The target is a DUF2188 domain-containing protein from Bacteria candidate phyla.

Target sequence: MKPLETEYKGWTIRVITRSTGRAWSALVEAWPPGKSGDKNAELVPYNTTSQNEKAAQEAGRMAAVRFIDAKTAGDEKPAKK

Starting minibinder sequence: NNEEEEEEEAEAKKRRAELYLNWLADQLEKEGIYTPDDLRFIMWILIDEAGFSEEEAERLAKEVIERIKEKGEPASKAVDWLIKIIRGQ

Here is the predicted structure of the unmutated complex.
């Protein structure tokens, strides 16, 4: 078993998938840039199934992207005028 | 210092291992289907998150699977037994 890990806006996304025999489910976590996932991982709401592992990984990743966007909407500092 | 930080990280890893195991138990109870990947998933949790040796992780993971598959124990109960062992570390 190897979790999918990827990056979005400096956050780390972790997606763990499991086959249910008929479909695939996923556990999705994310944690902020520069912080330890062990202490800082947040559970991303995700409770759907997919027809294959790749689809579950992508759906989970997209759920995390939306979660991070919601988290950073108030934290993001303007880099431009 | 570093020792306090390392202890906090180890404890956080144990809590994450418990979260993963409880998630797995919920999946198993909803579907009622064991897959071969479940053994590897439990072993991964025990080794990488809870700090067990490969030998002990295999023994414990096989025991959990046996409890569920052969003895008909609810997955939540088998996982609770394993979580108690993790907490005793």

All structures and effects on binding described here are computed predictions, not laboratory measurements.

## Round 1

Binder L28 grazes target R18, while binder E49 forms a salt bridge with target R14 near the like-charged target D38. What does L28Q/E49D do to the starting design, the first parent?

Result: Predicted affinity falls, and the parent is kept. Neither new residue holds a steady contact, and binder L19 and Q27 lose contacts with target L27 and S25, respectively. Aspartate may be too short to reach R14, but either mutation could be responsible.

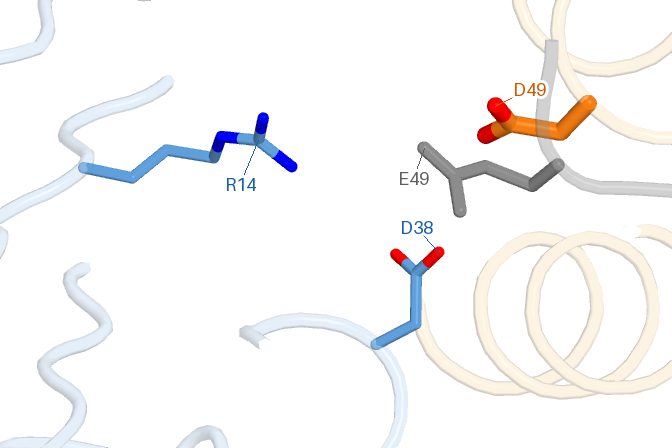
E49D beside target R14 and D38, with the old side chain gray, the new one orange and target residues blue. In every panel, a dashed line is a polar contact in that particular model; only those that persist from model to model count as bonds in the text.

## Round 2

What happens when L28A alone trims the leucine that grazes target R18?

Result: Predicted affinity holds level, so the parent stays. A28 still brushes R18, whose backbone hydrogen-bond partner shifts from binder I33 to G32. The leucine's bulk seems to add little.

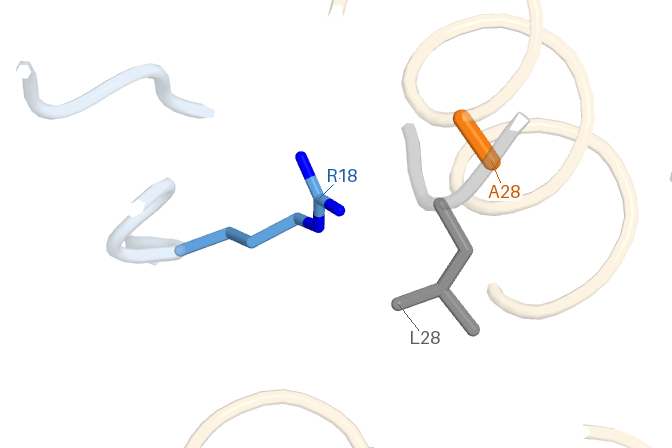
L28A with target R18.

## Round 3

Binder K13 rests against target D38, L28 grazes target R18, and W44 packs against target P3 and I16. How does K13D/L28Y/W44V fare?

Result: Predicted affinity falls and the variant is dropped. No reliable binding pose emerges. Placing an acid beside target D38 and shrinking the tryptophan are both plausible costs, though neither is isolated.

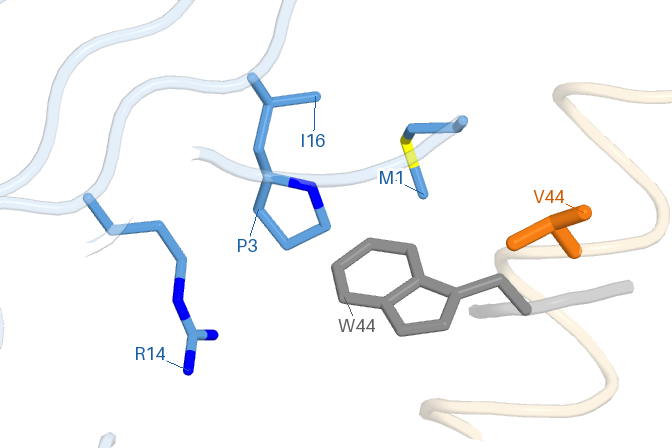
W44V with target M1, P3, R14 and I16.

## Round 4

The binder's own D38, in its second helix, forms a salt bridge with target R18. What follows from D38K?

Result: Predicted affinity falls sharply, and the parent stands. The model cannot place the variant with confidence. This lone mutation probably turns attraction to R18 into repulsion.

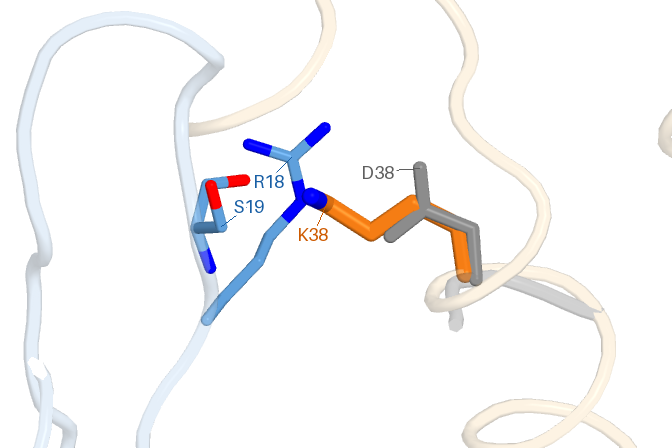
D38K, overlaid on the parent's pose, with target R18 and S19.

## Round 5

Binder R16 pairs with target E29, hydrogen-bonds to the G37 backbone and touches D38. Binder R40 has no steady partner, and F41 packs against target M1 and I16. What is the effect of R16F/R40L/F41Y?

Result: A steep fall in predicted affinity rules out the variant, whose pose is uncertain. Phenylalanine cannot supply arginine's polar contacts, making R16F a likely but unproven cause.

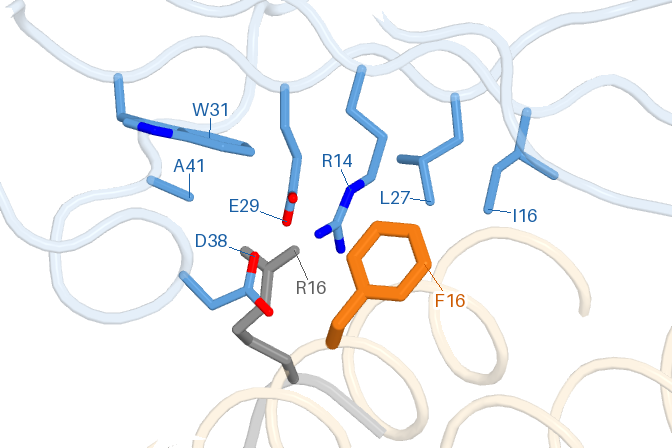
R16F among target residues including R14, E29, W31 and D38.

## Round 6

Binder E31, at the end of the first helix, lies against target T20. How does E31T compare?

Result: Predicted affinity rises, and this becomes the parent. T31 keeps the contact, binder I33 now also touches T20, and binder R16 packs against target G37. A short, uncharged side chain may let the neighboring binder loop settle closer.

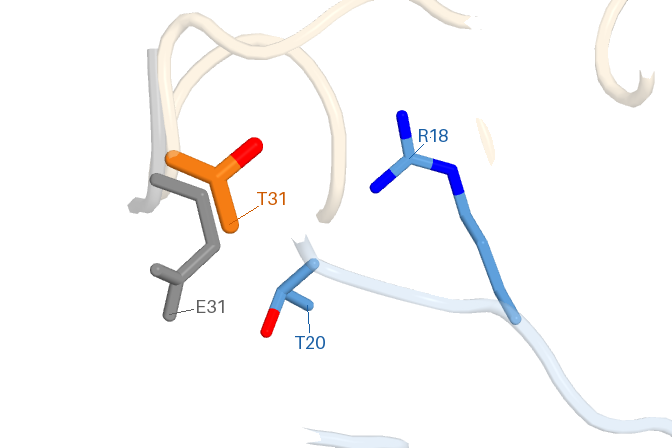
E31T with target R18 and T20.

## Round 7

In this parent, binder K13 forms a salt bridge with target D38, and binder E49 forms one with target R14. What does K13L/E49I bring?

Result: Predicted affinity falls, so neither mutation is kept. L13 touches D38 without a charge to pair with it, I49 has no steady contact, and binder R16 loses its packing against target G37. The lost charge pairs may explain the decline, but their shares are unknown.

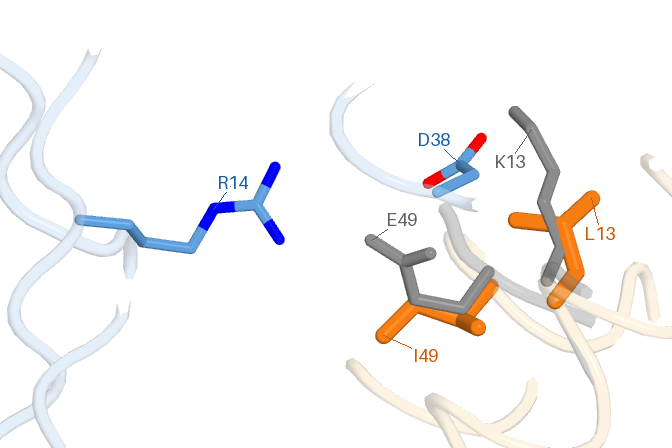
K13L/E49I with target R14 and D38.

## Round 8

Binder R40 brushes target M1, F41 packs against target M1 and I16, and E49 pairs with target R14. Where does R40D/F41I/E49V lead?

Result: Predicted affinity rises, and all three mutations carry forward. D40 still brushes M1, I41 packs against target M1 and R18, and binder W23 gains contact with I16. V49 has no steady partner, so the R14 salt bridge appears dispensable here. The contacts do not reveal which mutation helps.

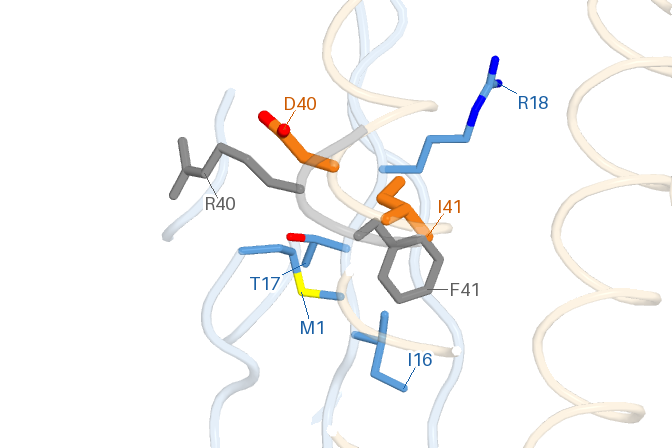
F41I/R40D with target M1, I16, T17 and R18.

## Round 9

Binder W44 now covers target M1, P3, R14 and I16. What comes of W44Y?

Result: Predicted affinity falls, and tryptophan stays. Y44 retains M1, P3 and I16 and hydrogen-bonds to R14, while binder E9 sits near the like-charged target D38. The larger double ring probably covers this mostly nonpolar patch better.

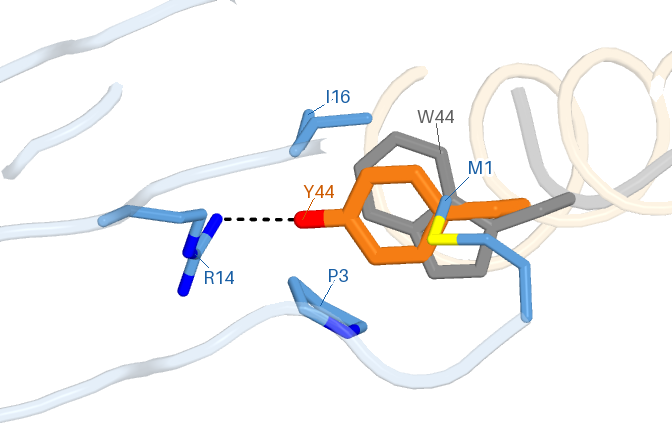
W44Y with target M1, P3, R14 and I16.

## Round 10

Binder E9 skims target K39. Binder Q27 packs against target R18 and hydrogen-bonds to S25, while the loop residue I33 bonds to R18 through its backbone and touches T20. How does E9Y/Q27W/I33M perform?

Result: Predicted affinity falls a long way, leaving the parent in place. No trustworthy pose is found. Tryptophan may crowd the polar site at R18 and S25, although the other mutations could contribute.

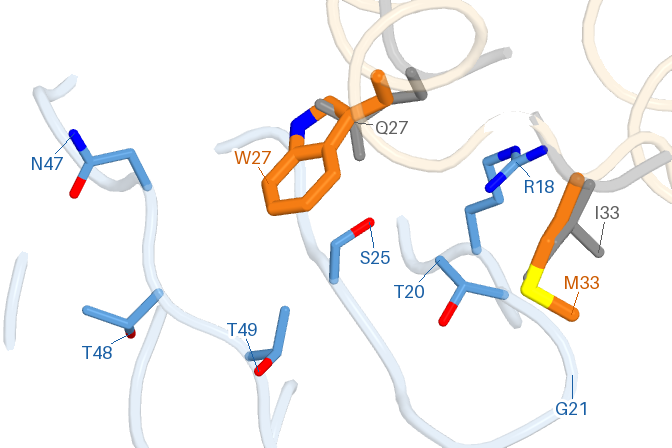
Q27W/I33M with target residues including R18, T20 and S25.

## Round 11

Binder D37, in the second helix, makes only glancing contact with target S19. Does D37T matter?

Result: Predicted affinity falls, so D37 is retained. T37 brushes S19 just as lightly, and the contacts offer no explanation.

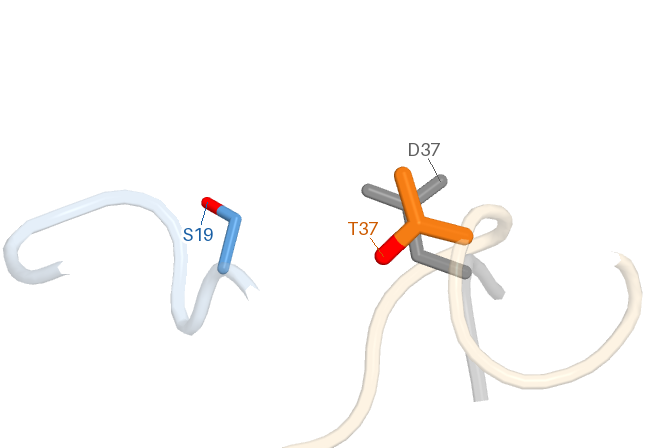
D37T with target S19.

## Round 12

Binder L19 packs against target L27, and binder Q27 meets target R18 and S25. What does L19V/Q27E do?

Result: Predicted affinity rises, giving a new parent. V19 has no steady contact, while E27 keeps the packing against R18 and the hydrogen bond to S25. A negative charge near R18 may help, but no new salt bridge appears and neither mutation is tested alone.

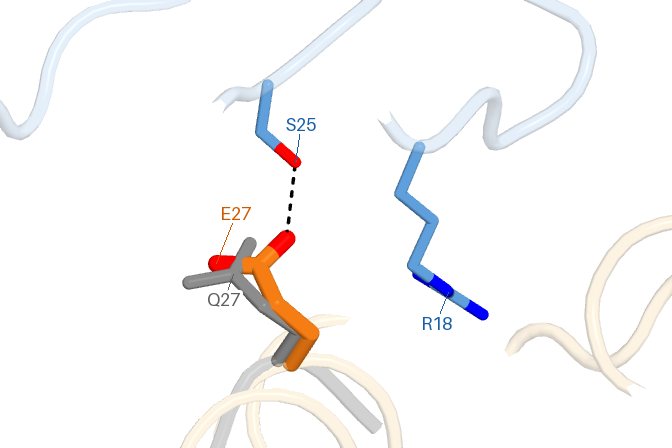
Q27E with target R18 and S25.

## Round 13

In the updated parent, binder W44 packs against target M1, P3 and I16. How does W44Y fare in this setting?

Result: Once again predicted affinity falls, and the mutation is discarded. Y44 touches the same residues, while contacts shift around binder E9 and R16. The repeat supports a preference for tryptophan's broader surface.

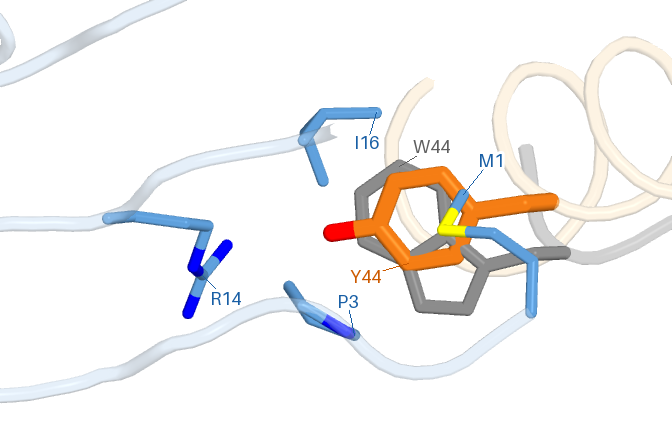
W44Y with target M1, P3, R14 and I16.

## Round 14

Binder N22, in the first helix, has no steady target contact. What is the effect of N22R?

Result: Predicted affinity is essentially unchanged, as is the parent. R22 finds no partner either, probably because this position lies outside the interface.

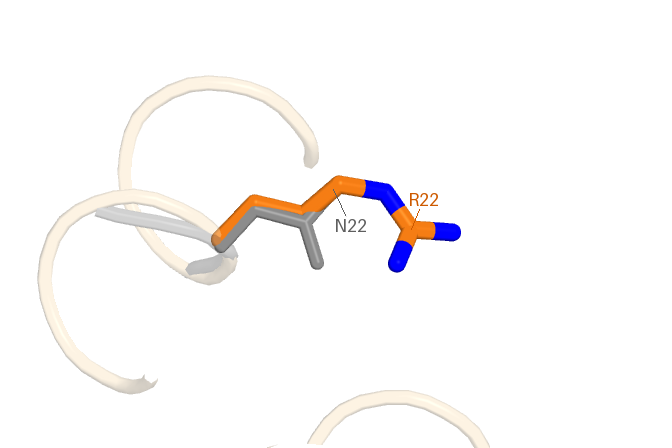
N22R, with no target residue close enough to draw.

## Round 15

Binder L28 now packs against target R18. What happens with L28I?

Result: There is little change in predicted affinity, and leucine remains. I28 only grazes R18. Together with L28A, this suggests that close packing here is optional.

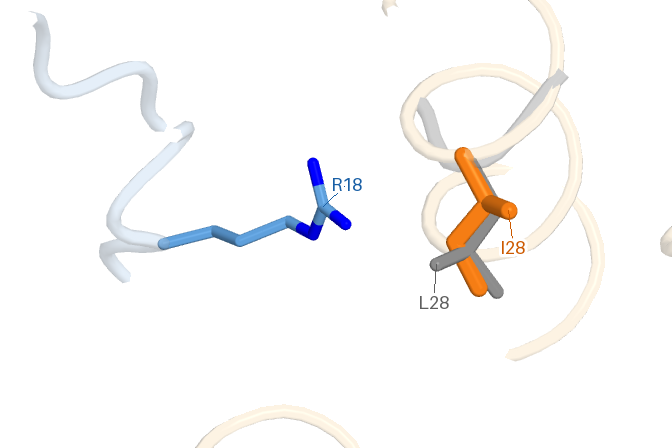
L28I with target R18.

## Round 16

Binder I41 packs against target M1 and R18. What does I41F, a return to the starting residue, do?

Result: Predicted affinity stays about the same, and I41 is kept. F41 touches M1 and I16, while binder R16 loses its salt bridge to target E29. Either hydrophobic residue seems to fit, hinting that F41I alone does not explain the gain in round 8.

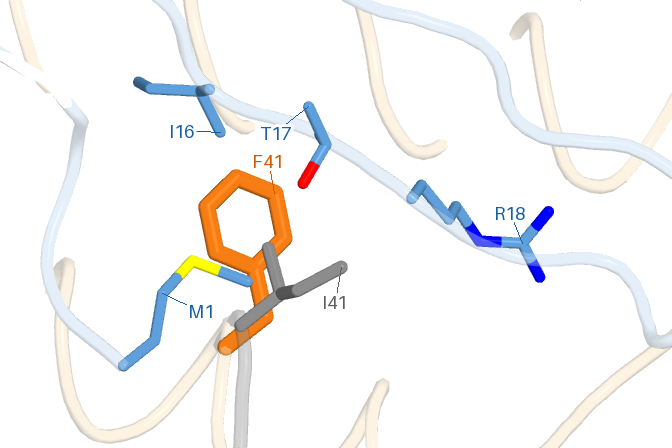
I41F with target M1, I16, T17 and R18.

## What this target wants

The best design comes from round 12 and carries L19V/Q27E/E31T/R40D/F41I/E49V. Its interface is confidently modelled, and its predicted affinity is far above that of the start.

Final sequence: NNEEEEEEEAEAKKRRAEVYLNWLADELEKTGIYTPDDLDIIMWILIDVAGFSEEEAERLAKEVIERIKEKGEPASKAVDWLIKIIRGQ

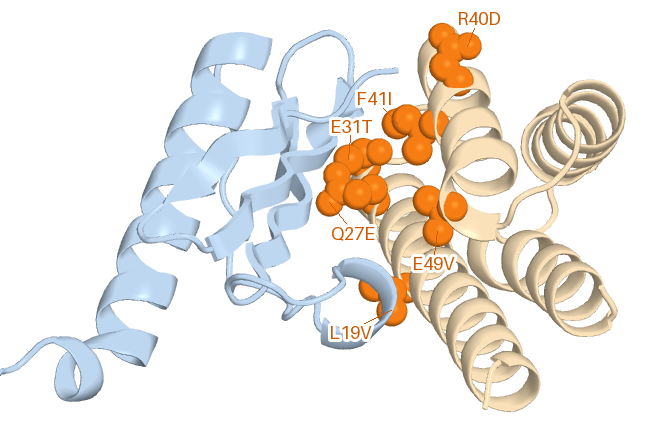
The final complex, with the target pale blue, the binder pale orange and side chains that differ from the start as orange spheres.

The predictions favor acidic and compact polar residues around target R18, S25 and T20. Binder D38 pairs with R18, E27 hydrogen-bonds to S25, and T31 rests on T20. Of these, D38 and T31 have support from single mutations.

They also favor broad nonpolar cover over target M1, P3, I16 and L27. Binder W44 outperforms tyrosine, and position 41 accepts isoleucine or phenylalanine. Binder Y20 and W23 lie across I16 and L27, though neither is ever mutated.

Along the first helix, the favored design matches charges: binder K13 and R16 face target D38, R16 also pairs with target E29, and binder E8 pairs with target K39. The evidence here comes only from modelled contacts and combined mutations.

The predictions argue against a positive charge at binder position 38, a smaller residue at 44 and threonine at 37. Less certainly, they discourage removing the positive charges at 13 and 16 or adding bulk at 27. Binder positions 22 and 28 tolerate the single mutations tried, with no predicted gain.